User: The target is a DUF3168 domain-containing protein from Burkholderiales.

Target sequence: MTIQEQLFALLSNATPAAERVYPLIAPDAVARPYVIFQRVSANTENILYGSSGLINTRIQLDVYATTYAQAQDIAAAIDGLMAAWNVQNVSVLSQDFYEPDAKLHRASIDYSIWHP

Starting nanobody, numbered sequentially: QVQLQESGGGLVEAGGSLRLSCLGSGLTDTPPYMGWFRQAPGKEREFVASIIRSDGFTNYADSVKGRFTISRDNAKNTVYLQMSSLKPEDTAVYYCAGAIRRGSWVWGQGTQVTVSS

Folding the sequences together gives this model.
């Protein structure tokens, strides 16, 4: 399974977003709340004499919800699920936004993830 | 500092019921997210049920829908898991967990549930 497929399996049905966890863009008219994830970068972890066999992938997760409180609560749940995951990861950036055209609160979290 | 303590585990016959409790100590506010997770021998820990502070939204793993109910009593800082129609495949260590605030996650120590056939 790809790291993206593993992330979907971790998050799907674990929050009020239910199975609404999508790569890059959500379907038109998607129910709220929902989660978007995207790969920001991926780097091969090298050692002095070659590749370690690990990839360091930075993934951005965005929680979209109609209220700030729900966006924050779902973001907190994601933090917990990521912390409990057997895949090594750390949160490296968190930001809150409001999307005026969609009238949605967005909680954005970047994770650094190490995987084969 | 915050601690979560599970209780109510034990041995129960298939088809029976059990209520787990998760008492939070050191809490200054209702946690944004509380959940129950379980781990059977030789398996990875899996999600069971969750409840969100902001709207009380609950969610369940497909394997327990219709049989388990999560609830909370904010006055007692306690989250419950009412389990009914128990099956041998529900046998596991059950963990309470919570996001106390964004970036702050706590696990309980676990309580054993054993369902005999």
């Amino acid at each position: 399974m790809t790291i993206q497929e593993q992330l979907f399996a971790l998050l799907s049905n674990a929050t009020p977003a239910a199975e609404r966890v999508y790569p890059l863009i959500a379907p038109d008219a998607v129910a709220r709340p929902y989660v978007i994830f995207q790969r920001v970068s991926a780097n091969t972890e090298n050692i002095l004499y070659g590749s370690s066999g690990l990839i360091n992938t930075r993934i951005q997760l965005d929680v979209y919800a109609t209220t700030y409180a729900q966006a924050q609560d779902i973001a907190a749940a994601i933090d917990g699920l990521m912390a409990a995951w057997n895949v090594q990861n750390v949160s490296v950036l968190s930001q809150d936004f409001y999307e005026p055209d969609a009238k949605l609160h967005r909680a954005s979290i970047d994770y650094s993830i190490w995987h084969p | 500092q915050v601690q979560l303590q599970e209780s109510g585990g034990g041995l129960v016959e298939a088809g029976g019921s059990l209520r787990l409790s998760c008492l939070g100590s050191g809490l200054t506010d209702t946690p944004p997210y509380m959940g129950w997770f379980r781990q059977a021998p030789g398996k990875e820990r899996e999600f069971v049920a969750s409840i969100i502070r902001s709207d009380g939204f609950t969610n369940y793993a497909d394997s327990v829908k219709g049989r388990f109910t999560i609830s909370r009593d904010n006055a007692k800082n306690t989250v419950y898991l009412q389990m009914s129609s128990l099956k041998p495949e529900d046998t596991a260590v059950y963990y309470c967990a919570g996001a106390i605030r964004r970036g702050s996650w706590v696990w309980g120590q676990g309580t054993q549930v054993t369902v005999s056939s």

Model: All structures and binding effects here come from computation rather than measurement.

User: The first mutant is P32L, in the nanobody's CDR1, where proline rests against the target's helical residues D73 and A76. What happens?

Model: Predicted affinity increases sharply, and this mutant becomes the incumbent. L32 touches the same residues, although the binder's R53 loses its salt bridge to D73. The longer, more flexible leucine probably covers this patch of helix better.

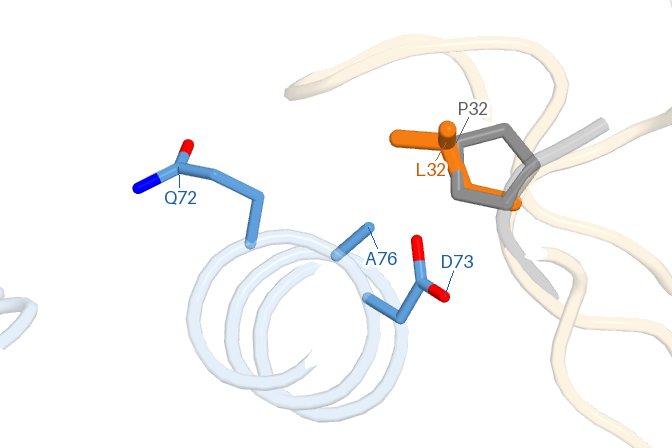
P32L beside target residues Q72, D73 and A76, with the old side chain gray, the new one orange and the target's residues blue. These views use one predicted model apiece and draw its polar contacts as dashes; the text counts only contacts that most of the models share.

User: With L32 kept, what about R101T in CDR3? The arginine has no lasting contact with the target.

Model: It comes out far behind in the prediction. T101 makes no lasting contact either, but the binder's R102 gains a salt bridge to target D96, while its G103 loses a backbone hydrogen bond to target D79. R101 may therefore help position the loop.

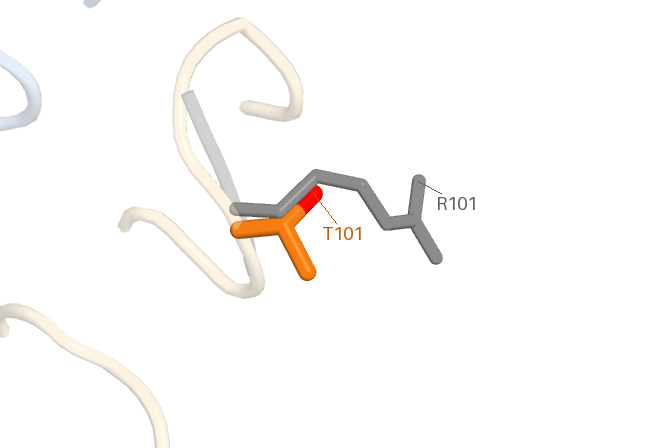
R101T, with no target residue near enough to be drawn.

User: And L32I, replacing the leucine that lies against target D73 and A76?

Model: Predicted binding is greatly reduced, and the complex cannot be modelled reliably. Isoleucine is similarly hydrophobic but branches nearer the backbone, so shape seems to matter here.

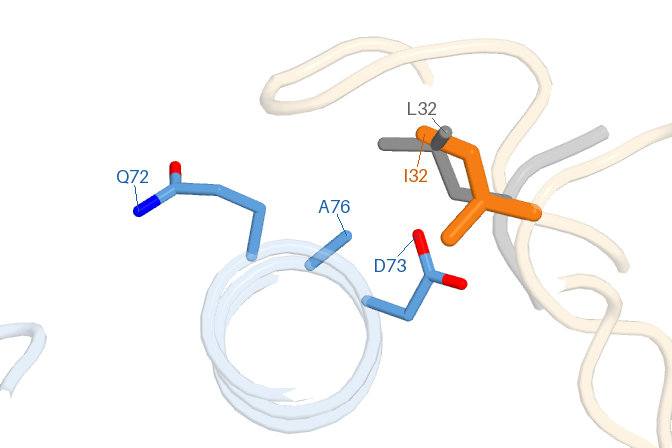
L32I with target residues Q72, D73 and A76.

User: In CDR2, I52 sits between the target's loop residue P16 and its helix residue D73. How does I52Y fare?

Model: Predicted affinity decreases steeply, and the nanobody's placement becomes uncertain. A tyrosine ring may be too bulky for the space between loop and helix.

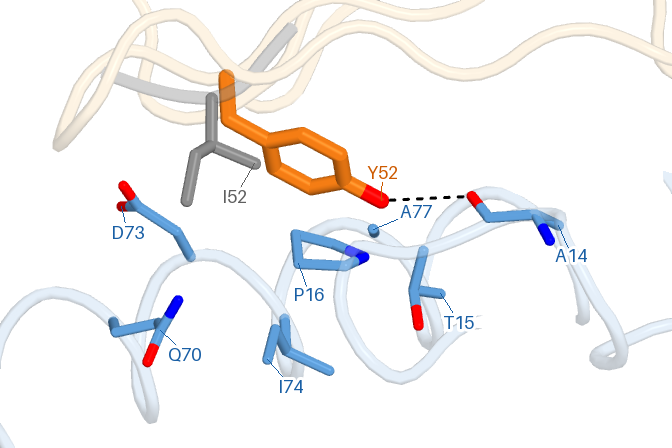
I52Y amid target residues including P16, D73 and I74.

User: W105 in CDR3 lies over G80 of the target helix. What does W105T do?

Model: This mutant falls far behind in the prediction, with no dependable binding mode. Glycine leaves a flat patch that a broad ring can cover, and threonine is probably too small for that.

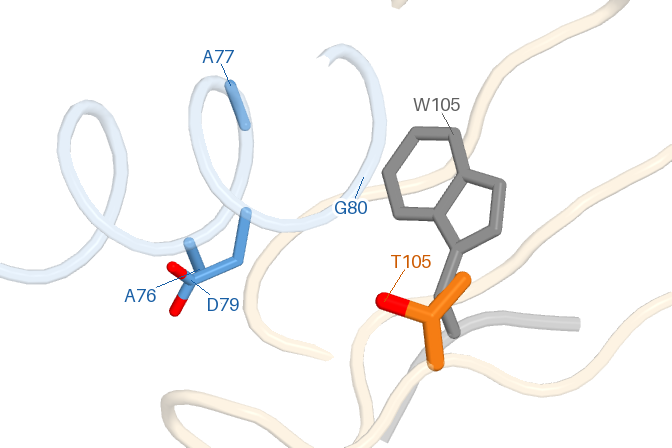
W105T near target residues A76, A77, D79 and G80.

User: A99, also in CDR3, touches the target's A76. What about A99P?

Model: Predicted binding is much reduced, and no trustworthy arrangement emerges. Proline restricts the backbone and removes its amide hydrogen, which could distort the base of the loop.

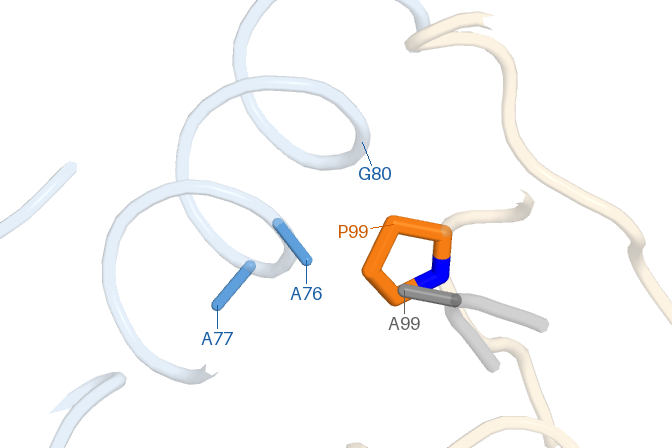
A99P laid onto the incumbent's pose, with target residues A76, A77 and G80.

User: S54 in CDR2 touches target A69 and hydrogen-bonds to D73 through both backbone and side chain. What follows from S54H?

Model: There is a large decrease in predicted affinity, and the docking is unreliable. Serine's small hydroxyl suits a close approach to the carboxylate, which histidine probably cannot reproduce.

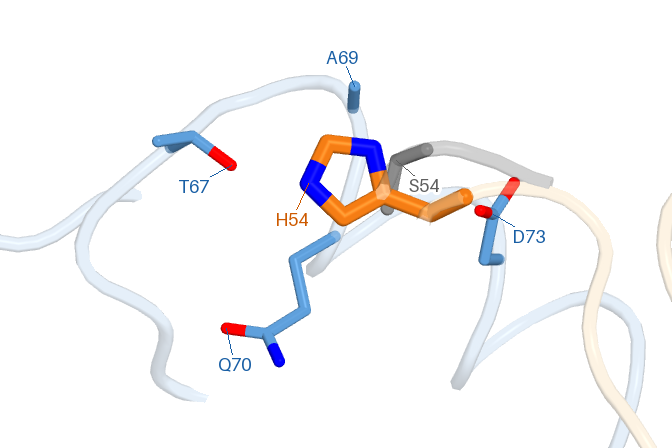
S54H beside target residues A69, Q70 and D73.

User: Suppose the isoleucine contacting target P16 and D73 becomes leucine, I52L?

Model: The prediction puts it far behind. L52 still touches both, but hydrogen bonds disappear from binder S50 to the backbone of target A14 and from binder G103 to target D79. The different branching may shift how the whole nanobody sits.

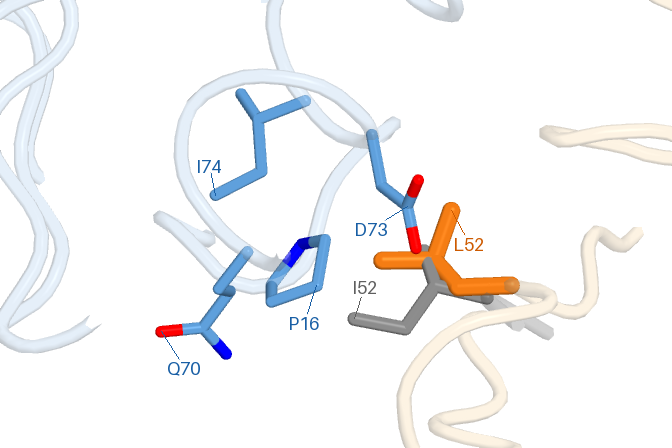
I52L with target residues P16, Q70, D73 and I74.

User: D55 in CDR2 forms a hydrogen bond with the target's Q70. How does D55S compare?

Model: Predicted binding is strongly reduced, leaving the interface uncertain. Serine is shorter and uncharged, so it may be a poorer partner for the glutamine amide.

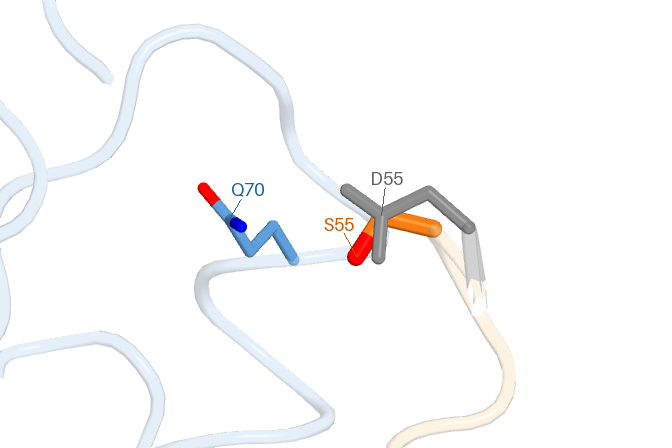
D55S laid onto the incumbent's pose, with target residue Q70.

User: In the incumbent, Y33 of CDR1 rests on target A77 and hydrogen-bonds to the backbone of A14. What about Y33F?

Model: Predicted affinity decreases substantially. F33 keeps the A77 contact, but without a hydroxyl the bond to A14 is gone, as is the one from binder G103 to target D79. That hydroxyl probably anchors the nanobody to the target's loop.

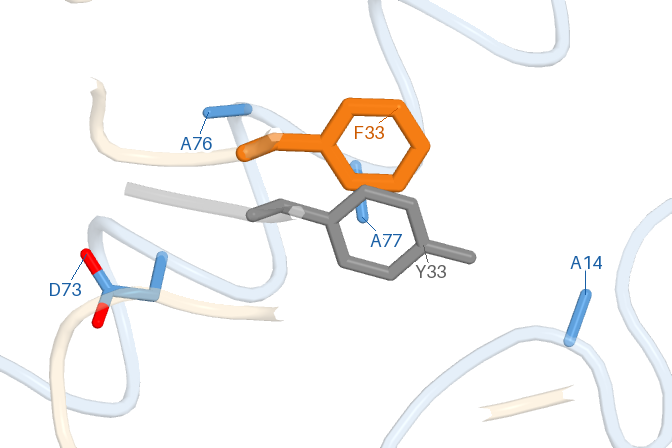
Y33F with target residues A14, D73, A76 and A77.

User: F57 in CDR2 leans on the target's P16. What does F57L do?

Model: It comes out ahead in the prediction and becomes the incumbent, carrying both L32 and L57. Leucine also leans on P16, so the contacts alone do not explain the gain. A smaller nonpolar side chain may simply fit more comfortably.

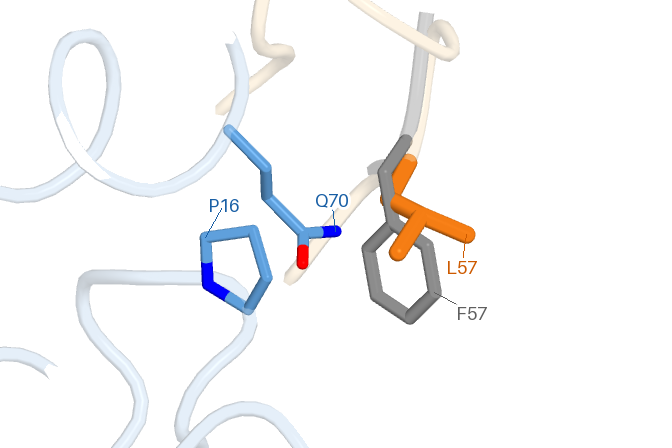
F57L next to target residues P16 and Q70.

User: N59 in CDR2 touches target T15 and P16 and hydrogen-bonds to the T15 backbone. What about N59T?

Model: Predicted binding is essentially unchanged, so the incumbent keeps N59. T59 preserves the hydrogen bond and touches N13 and T15, giving up P16. Either small polar residue seems able to serve this loop.

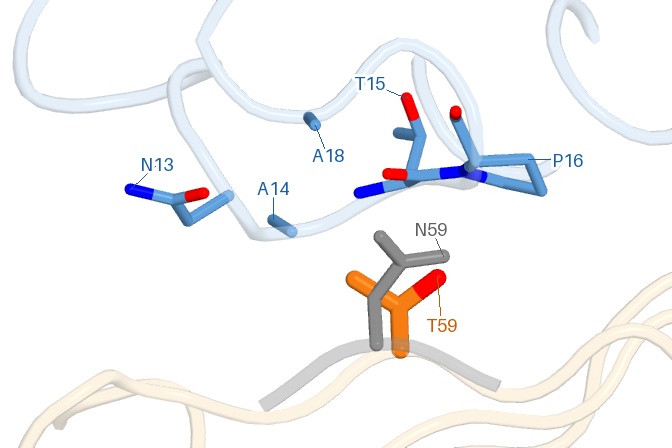
N59T along target residues N13, A14, T15 and P16.

User: R53 in CDR2 now holds target D73 through a backbone hydrogen bond. How does R53K fare?

Model: The two are about level in the prediction, and R53 stays. K53 makes the same bond, as one might expect when the backbone supplies the contact and the charge is conserved.

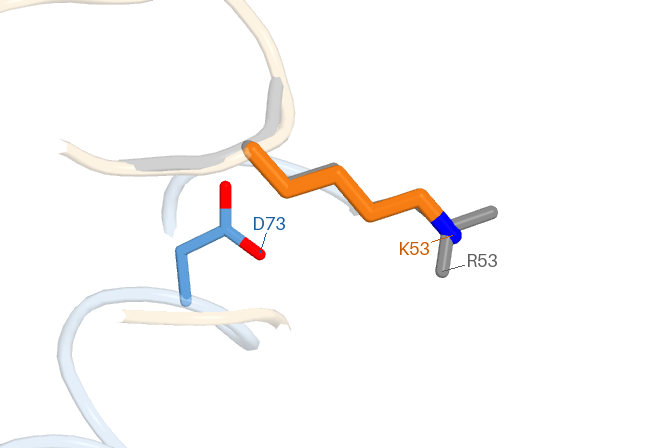
R53K with target residue D73.

User: What if I52R places a positive charge where isoleucine meets target P16 and D73?

Model: Predicted affinity decreases markedly, with no reliable placement. Despite the nearby aspartate, a long charged side chain seems ill suited to this space. Together with tyrosine and leucine, it suggests a close fit to isoleucine's shape.

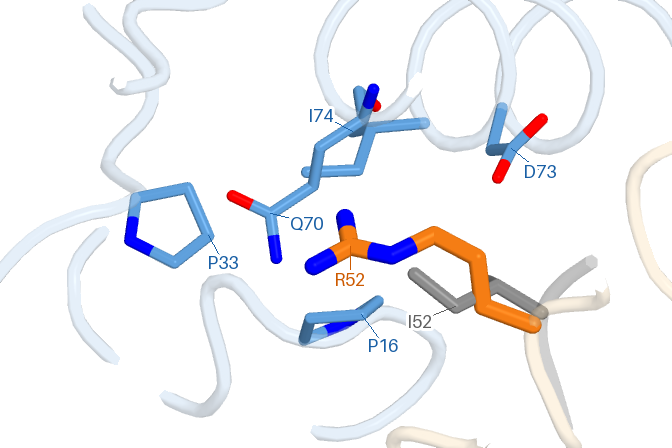
I52R laid onto the incumbent's pose, with target residues including P16, Q70 and D73.

User: And W105P, replacing the tryptophan over target G80?

Model: It lands far behind in the prediction, and its binding mode is unresolved. Like threonine, proline lacks the broad ring that probably matters here, and it may also strain the loop.

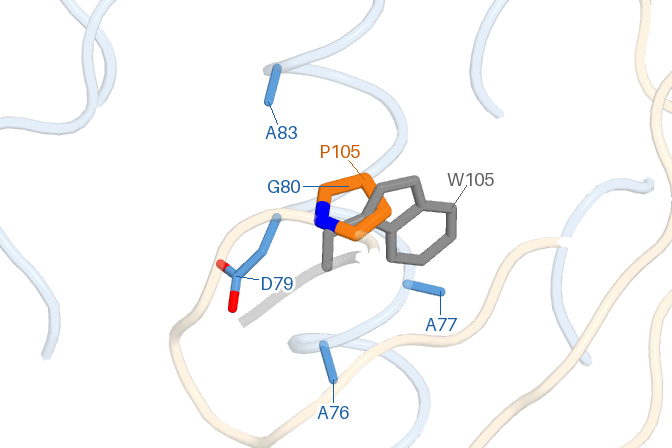
W105P laid onto the incumbent's pose, with target residues including D79, G80 and A83.

User: What does S54K do, where serine touches target A69 and hydrogen-bonds to D73?

Model: Predicted binding is heavily reduced, and the modelled complex is doubtful. Lysine could pair with an aspartate in principle, but it is probably too long for so close an approach.

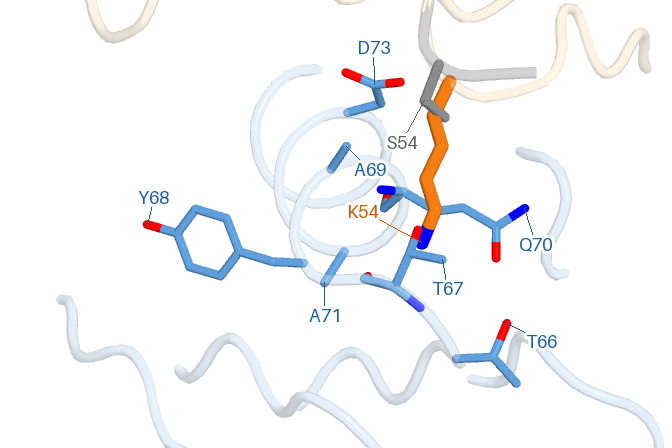
S54K laid onto the incumbent's pose, with target residues including A69, Q70 and D73.

User: How about S54G, removing that side chain from beside target A69 and D73?

Model: Predicted affinity decreases by a wide margin, again without a settled placement. Crowding cannot explain this for glycine. What histidine, lysine and glycine all lack is serine's hydroxyl, so its bond to D73 is likely important.

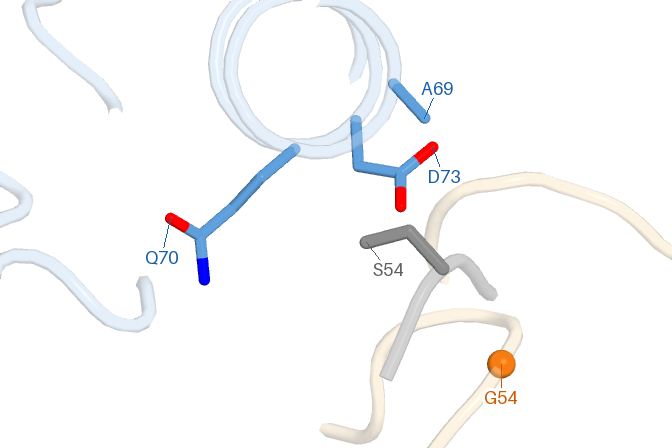
S54G laid onto the incumbent's pose, with target residues A69, Q70 and D73.

User: Which design is best overall?

Model: The incumbent with P32L and F57L. It comes out far ahead of the start in the prediction, and its interface is modelled with confidence.

Final sequence: QVQLQESGGGLVEAGGSLRLSCLGSGLTDTPLYMGWFRQAPGKEREFVASIIRSDGLTNYADSVKGRFTISRDNAKNTVYLQMSSLKPEDTAVYYCAGAIRRGSWVWGQGTQVTVSS

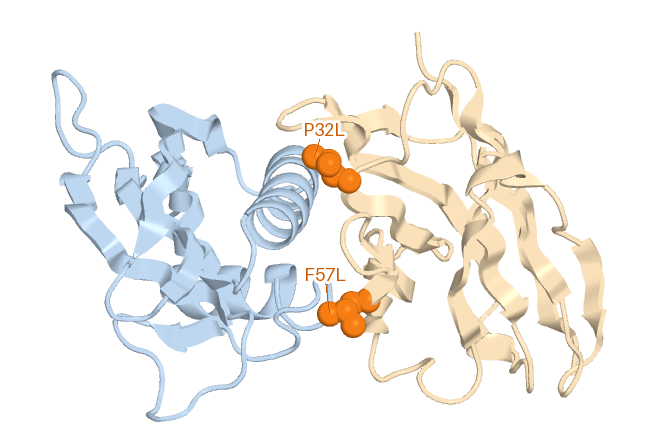
The whole final complex, with the target pale blue, the binder pale orange and side chains that differ from the start as orange spheres.

User: What does this target want from a binder?

Model: The predictions favor closely fitted nonpolar side chains along the target helix running through D73, A76 and G80, and against the neighboring P16 loop. On the binder, that means leucine at 32, isoleucine at 52, leucine over phenylalanine at 57, alanine at 99 and tryptophan at 105.

They also favor precise hydrogen bonds: binder S54 to target D73, D55 to Q70, and Y33 to the A14 backbone. Position 59 accepts asparagine or threonine, and 53 arginine or lysine. The binder's G103 bonds to target D79 in the final model, a link missing from several mutants with weaker predicted binding. Binder R102 also pairs with D79, while framework residues F37, F47 and W107 add packing and E44 bonds to target N86, though none of these is tested by mutation.

The predictions argue against bulk or charge at 52, losing the hydroxyls at 33 and 54, shortening 55, shrinking 105 and placing proline at 99. Even swapping leucine and isoleucine at 32 or 52 is costly in the models, as is replacing R101 with threonine, although that arginine has no lasting contact with the target.